The target is a DUF6527 family protein from Pseudomonadota, or possibly one domain of it, and the binder is a nanobody.

Target sequence: MGGFTRISSILEKSGGMIFFECPGCSMLHGVNVEAEGRPRWGWNGSVDKPTFTPSIMVQFEQGEPPCTDLEMAEKIHRGEVVQTRVAKVCHSFVTDGRIQFLNDCTHHLAGQTVVIPPLEDDA

Starting nanobody: QVQLVESGGGLVQAGGSLRLSCAASESILIRYNIGWFRQAPGPEREFVATISKDGFSDYYRNSVKGRFTISRDNAKNTVYLQMNNMKPEDTAVYYCAATRVFLTDNPELYDYWGQGTQVTVSS

Folding the sequences together gives this model.
Amino acid sequence: MGGFTRISSILEKSGGMIFFECPGCSMLHGVNVEAEGRPRWGWNGSVDKPTFTPSIMVQFEQGEPPCTDLEMAEKIHRGEVVQTRVAKVCHSFVTDGRIQFLNDCTHHLAGQTVVIPPLEDDA
Amino acid sequence: QVQLVESGGGLVQAGGSLRLSCAASESILIRYNIGWFRQAPGPEREFVATISKDGFSDYYRNSVKGRFTISRDNAKNTVYLQMNNMKPEDTAVYYCAATRVFLTDNPELYDYWGQGTQVTVSS
Repeated sequence: MGGFTRISSILEKSGGMIFFECPGCSMLHGVNVEAEGRPRWGWNGSVDKPTFTPSIMVQFEQGEPPCTDLEMAEKIHRGEVVQTRVAKVCHSFVTDGRIQFLNDCTHHLAGQTVVIPPLEDDA
Repeated sequence: QVQLVESGGGLVQAGGSLRLSCAASESILIRYNIGWFRQAPGPEREFVATISKDGFSDYYRNSVKGRFTISRDNAKNTVYLQMNNMKPEDTAVYYCAATRVFLTDNPELYDYWGQGTQVTVSS
């Protein structure tokens, strides 16, 4: 299993990284809590009500329209469709097992605070 | 058992194009982000590109931006890597891989790997 260890219903660990589900992005986000030579977060050590410091900022781009099938991919290659690259941000504080999304998030949970959801099982 | 299977590798002249396919089960593709890695002579697999499970977000190694496009077609359970304007340095064995982690270039975070397909770019 790719080196992941489940350490609670909401956290997984791999190497020096702790991972949780972000309901704004619907993906795992990870923070480095151990490794040197990379940005490192403070962790309160709680697996059920984690606090990570400082804030977590994830910046990325999305293609619009999205390339979700081969026909679209071919249209883009032929120049029939031109994708716009749109900047996206997920910016949050994780405190006592809750995610506080800041207002600069580009997703639907901007400005909201939610509980970290349970991780799905592999099977 | 669900596996990732690459196809589409081969010989291409510099400046040419090639499209790789990564076939996976529906259960993998609805839950996992897909990445492409490559390995030329050397100690480690090199990140090439990754696409989120919903197909809306992607991330590329800088040396392939503008030349390579990753896409997915969930109806056909396939992820593609379109490689244009190929250069001899693109010669490698290309692997697709699956991860739950959002837009990561770290091969250690990928859970499932294909067997690889050889791509050779002649001058």

The site spans the target's strands, a helix and loops. At the start, the nanobody's CDR3 lies against target Phe4, Phe19, Met27, Leu28 and Phe60. CDR2 reaches target Pro66 and Arg85, CDR1 meets target Glu120, and the framework rests on the helix carrying target Leu70. Numbering runs sequentially along each chain, without an antibody scheme.

All structures and binding effects here are computed predictions, not measurements. Each design makes its swaps in the reference, the best nanobody so far, and is compared with it.

Is D58K+N106R worse at binding the target than the reference? Yes, it is predicted to be worse. Asp58 in CDR2 forms a salt bridge with target Arg85, while Asn106 in CDR3 only grazes target Arg38. Both swaps put positive charge near an arginine, so repulsion is plausible, but the design has no reliable pose and neither swap can be singled out.

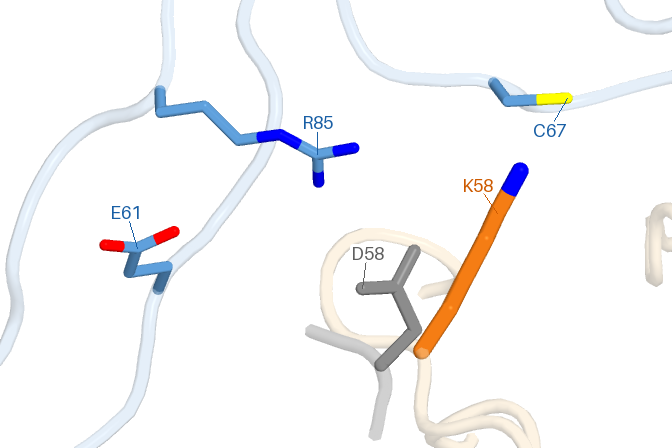
D58K beside target Glu61, Cys67 and Arg85, with the old side chain gray, the new one orange and target residues blue. These views use one predicted model apiece and draw its polar contacts as dashes; only those that persist from model to model count as bonds in the text.

Would R100D+L109A leave binding unaffected? No, binding is predicted to drop. In CDR3, Arg100 pairs with target Glu12 and lies against target Leu28, and Leu109 covers target Phe4 and Phe19. No dependable pose emerges. Reversing the charge and shrinking the hydrophobic side chain could each contribute.

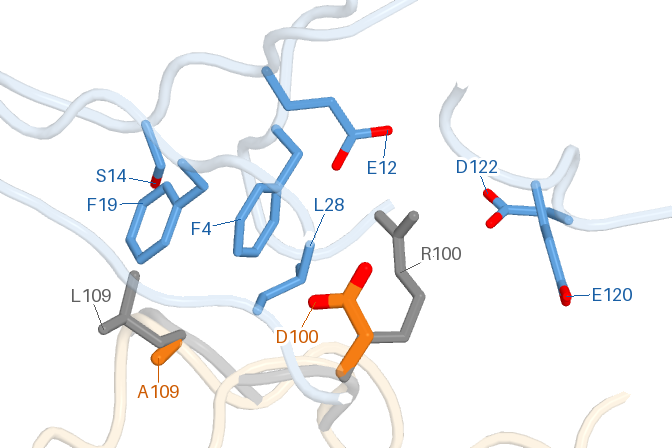
R100D+L109A laid onto the earlier pose, near target Phe4, Glu12, Phe19 and Leu28.

What is the expected outcome of S57T? Probably improved binding. Ser57 in CDR2 rests on target Phe60. Threonine keeps that contact and adds packing and a hydrogen bond with target Gln62, while neighboring Asp58 gains a backbone hydrogen bond to target Arg85. The extra methyl may fill space and orient the hydroxyl. This design becomes the reference.

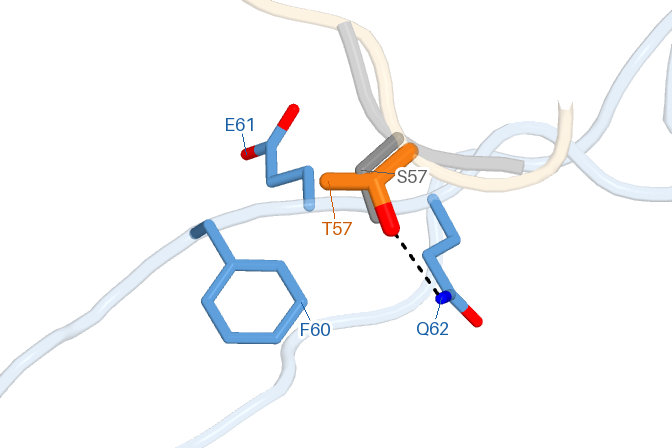
S57T with target Phe60, Glu61 and Gln62.

Before we order V101F+L109S, does it hurt binding? Yes, predicted binding suffers badly. Val101 and Leu109 in CDR3 share target Phe4 and Phe19, and Val101 also touches target Leu28. One grows and the other turns small and polar, either of which could disrupt this hydrophobic cluster. The design cannot be placed with confidence.

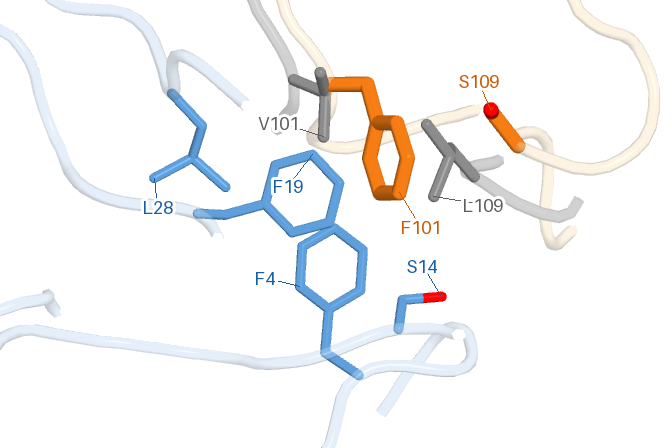
V101F+L109S near target Phe4, Phe19 and Leu28.

Is D58H beneficial, detrimental or neutral? Detrimental, by prediction. Histidine gives up the salt bridge and backbone hydrogen bond to target Arg85 for a hydrogen bond to target Gln83. Thr57 also loses target Phe60, and new contacts elsewhere apparently do not compensate. This lone swap suggests that the acid at 58 matters.

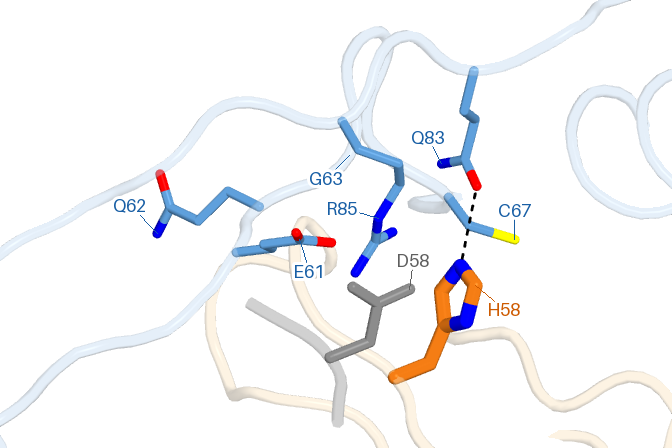
D58H with target Gln62, Gln83 and Arg85.

Does R31D+F102Y bind worse than the reference? Yes, far worse in the prediction. Arg31 in CDR1 forms a salt bridge with target Glu120, which aspartate would be expected to repel. Phe102 in CDR3 nestles among target Met27, His29, Val58 and Phe60, where tyrosine must fit an extra hydroxyl. The pose is too uncertain to separate these effects.

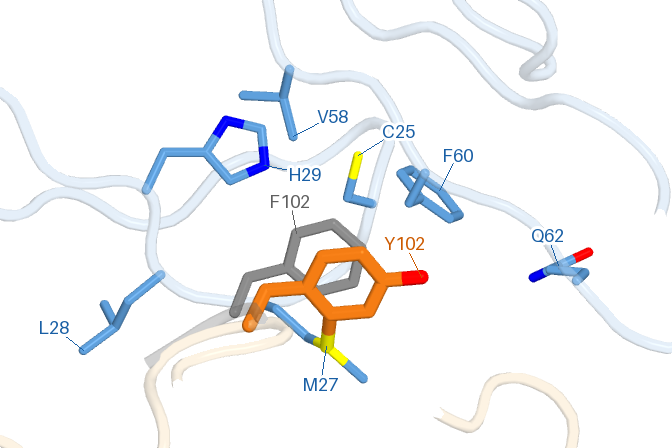
F102Y from this pair, near target Met27, His29, Val58 and Phe60.

Would F102Y alone leave binding unaffected? No, predicted binding falls. Tyrosine keeps the backbone hydrogen bond to target Leu28 and most of the packing, but loses target His29. Its hydroxyl may suit this largely nonpolar pocket poorly. The loss is smaller than with the pair, suggesting that R31D adds a cost of its own.

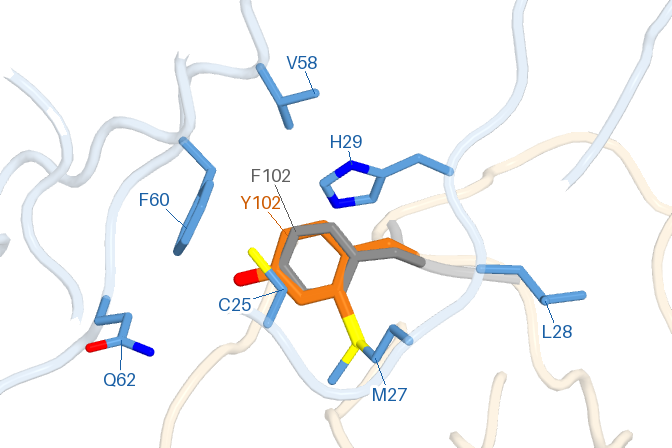
F102Y alone among target Met27, His29, Val58 and Phe60.

What should we expect from F56I? Probably unchanged binding. Phe56 in CDR2 lies on target Pro66 and Thr68, whereas isoleucine leans on target Gln62. Elsewhere, Arg19 gains contact with target Leu70 and Arg100 loses a salt bridge to target Asp122. The ring seems dispensable, though the reference keeps it.

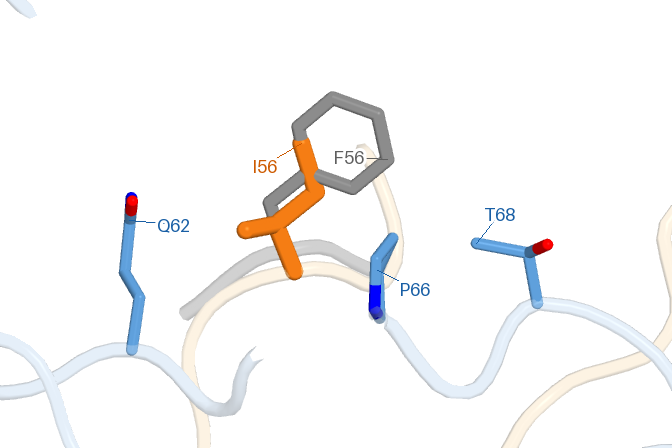
F56I with target Gln62, Pro66 and Thr68.

If we order T57N, does binding suffer? Yes, according to the prediction. Asparagine still touches target Gln62, but its hydrogen bond goes to the backbone of target Glu61, and the packing against target Phe60 disappears. Asn33 and Ser52 also lose target Met27. Threonine's compact mix of methyl and hydroxyl seems to fit better than an amide.

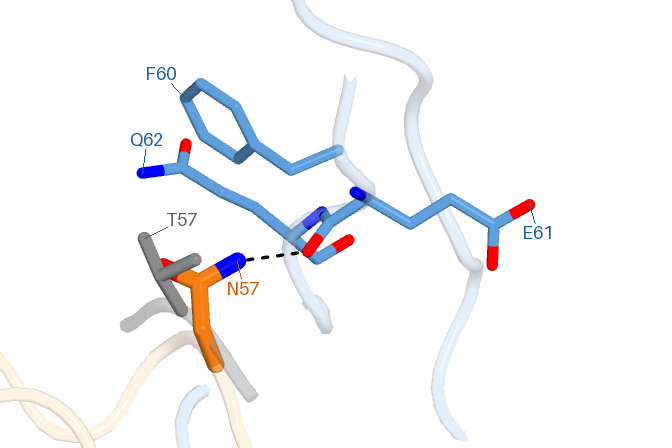
T57N with target Phe60, Glu61 and Gln62.

Is K53F+D111E beneficial, detrimental or neutral? It is predicted to be beneficial. In CDR2, Lys53's hydrogen bond to the backbone of target Ser26 gives way to a ring that only brushes target Gln62 and Thr68. In CDR3, Asp111 hardly reaches the target, while Glu111 packs against target Phe4 and Leu28, despite the like charge of target Glu12 nearby.

The pose shifts, bringing hydrogen bonds from Tyr32 to target Glu120 and from Asp54 to target Gly63 and Cys67, but breaking framework Arg19's salt bridge with target Glu74. Neither swap can claim the gain alone, and both enter the reference.

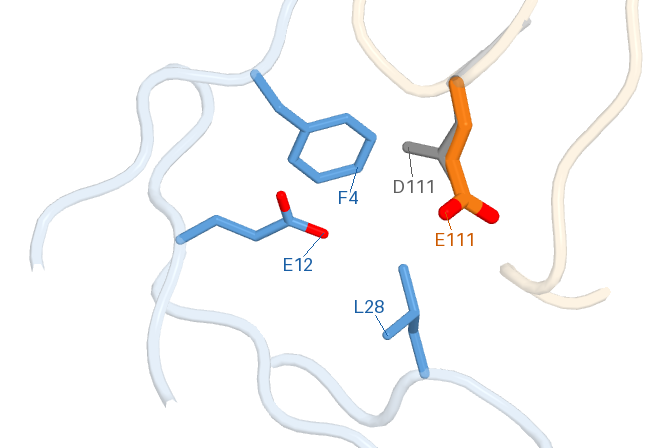
D111E near target Phe4, Glu12 and Leu28, with the old binder laid onto the new pose.

Is R100K a worse binder than the reference? No, it is predicted to be equivalent. Arg100 now pairs with target Glu21 and Glu120. Lysine keeps the Glu21 salt bridge, the packing on target Met27 and Leu28, and the backbone hydrogen bond to Leu28. A long, positive side chain appears sufficient. The reference retains arginine.

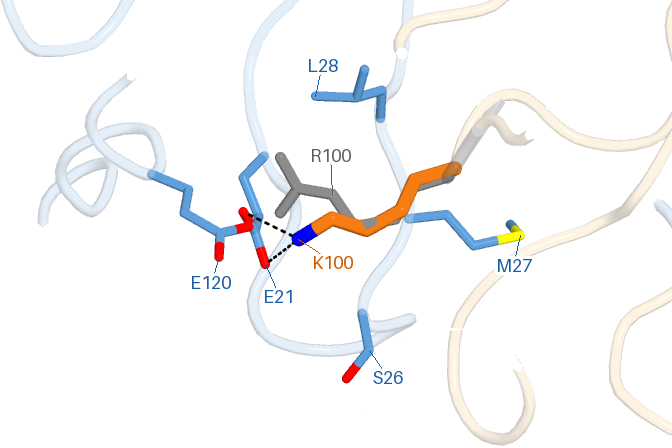
R100K with target Glu21, Met27, Leu28 and Glu120.

Is it true that N33G leaves binding unaffected? No, binding is predicted to rise. Asn33 in CDR1 has no stable contact by now, and glycine scarcely touches target Met27. The pose moves again: Phe53 settles on target Ser26, Arg31 packs against target Glu120, and Arg19 regains target Glu74, while the hydrogen bonds from Tyr32 and Asp54 go. Removing the side chain may make room for this seating. Gly33 is carried forward.

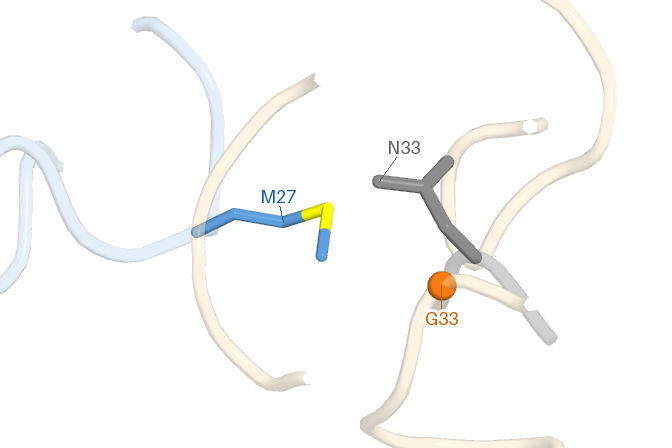
N33G beside target Met27.

What is the expected outcome of L29M+E111D? Probably better binding. Neither leucine nor methionine at CDR1 position 29 holds a contact. Glu111 has lost its hold in the current pose, whereas the restored aspartate packs against target Phe4. Arg100 trades target Glu12 for Glu21 and gains a hydrogen bond to the backbone of target Ser26. These changes may help, but do not reveal which swap is responsible. Both join the reference.

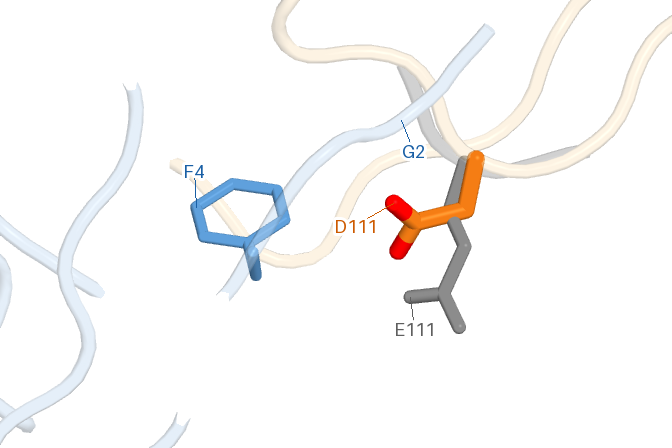
E111D with target Gly2 and Phe4.

Before ordering R31H+D58N, should we expect it to hurt binding? Yes, the predicted loss is large. Arg31 rests on target Glu120, which histidine hardly reaches. Asn58 still hydrogen-bonds to target Arg85 but cannot form aspartate's salt bridge. Arg100 also slips from target Glu21 back to Glu12. Losing either charge could be costly.

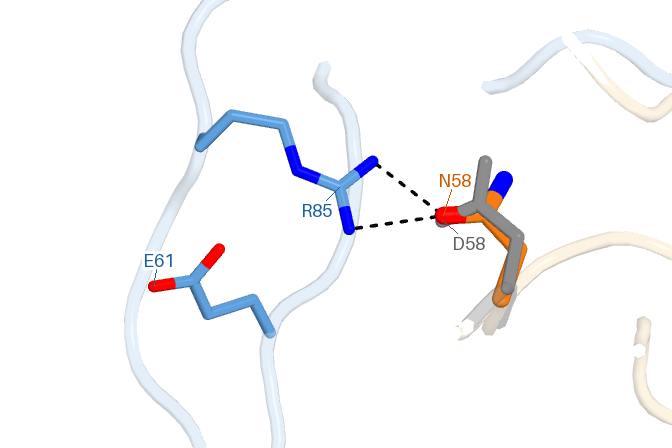
D58N with target Glu61 and Arg85.

Is S52W beneficial, detrimental or neutral? Strongly detrimental, in the model. Ser52 in CDR2 just grazes target Met27. Tryptophan packs against it, but the pose shifts, Phe53 loses target Ser26 and Met27, and Arg19 parts from target Glu74. Although Asp54 picks up contacts, the bulky ring seems to displace more than it adds.

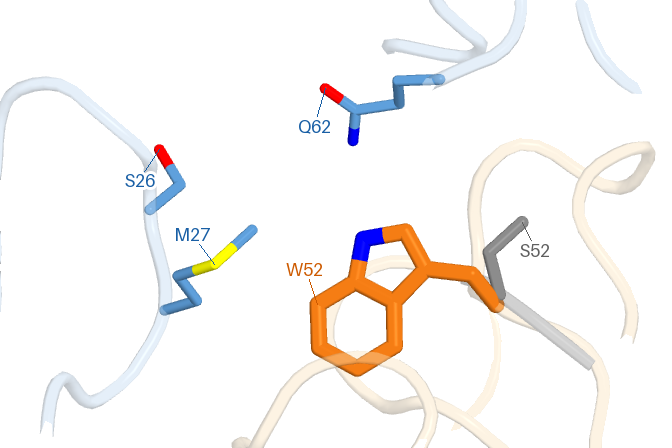
S52W near target Ser26, Met27 and Gln62, with the old binder laid onto the new pose.

Does R31K+V101L bind worse than the reference? Yes, it is predicted to be much worse, with no trustworthy pose. Lysine keeps Arg31's charge but may reach target Glu120 less well. Leucine is longer than Val101 and branches differently, so it may crowd target Phe4, Phe19 and Leu28. Even conservative swaps can be costly, though the blame here cannot be divided.

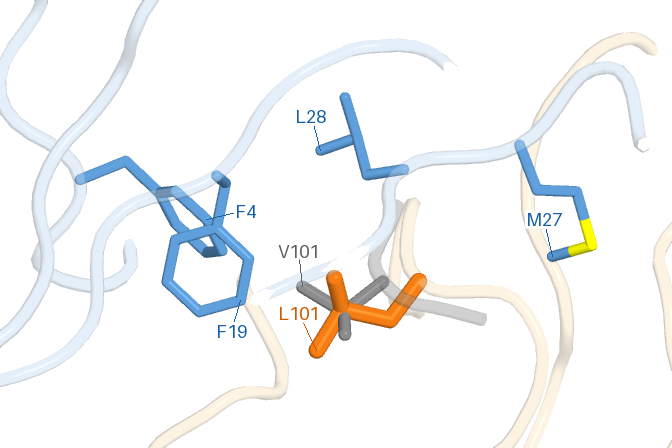
V101L near target Phe4, Phe19 and Leu28.

Would V101F alone leave binding unaffected? No, predicted binding falls sharply, and no convincing pose is found. The space that valine fills between target Phe4, Phe19 and Leu28 is probably too tight for a ring. This swap could by itself account for the earlier loss with V101F+L109S.

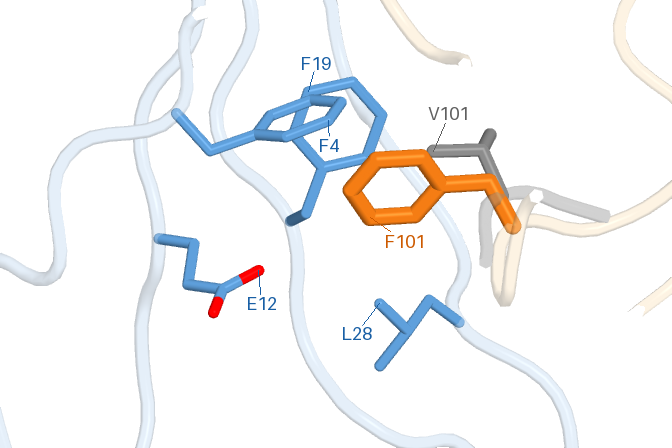
V101F near target Phe4, Phe19 and Leu28.

The best design overall carries L29M+N33G+K53F+S57T, with position 111 back at its original aspartate. It has a confidently modelled interface and is predicted to bind far better than the start.

Final nanobody: QVQLVESGGGLVQAGGSLRLSCAASESIMIRYGIGWFRQAPGPEREFVATISFDGFTDYYRNSVKGRFTISRDNAKNTVYLQMNNMKPEDTAVYYCAATRVFLTDNPELYDYWGQGTQVTVSS

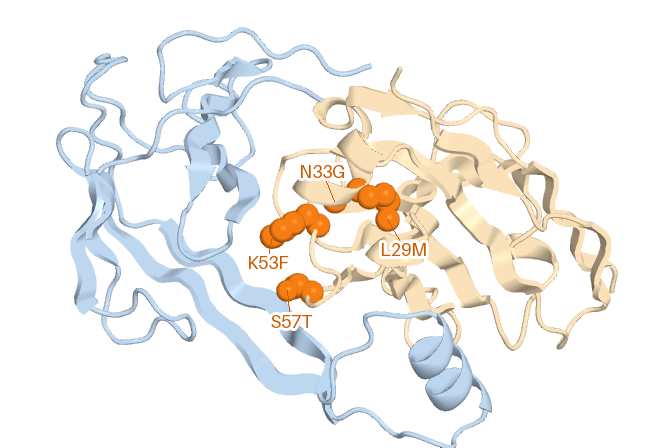
The final complex, with the target pale blue, the binder pale orange and side chains that differ from the start as orange spheres.

The predictions favor a closely fitted hydrophobic CDR3: compact Val101 against target Phe4, Phe19 and Leu28, and Phe102, without a hydroxyl, among target Met27, Val58 and Phe60. Leu109 and Arg31 also seem worth keeping, though neither is swapped alone.

Around that core, they favor arginine or lysine at 100 facing target Glu21, aspartate at 58 facing target Arg85, and threonine at 57 against target Phe60 and Gln62. Near target Met27, glycine at 33 and a small residue at 52 appear to leave room for Phe53, while position 56 accepts phenylalanine or isoleucine. Framework Arg19, Asp73, Tyr80 and Gln82 complete the modelled interface along the target's helix. The changes to avoid are extra bulk at 52 or 101, tyrosine at 102, asparagine at 57, and loss of the charges at 58 and, less certainly, 100.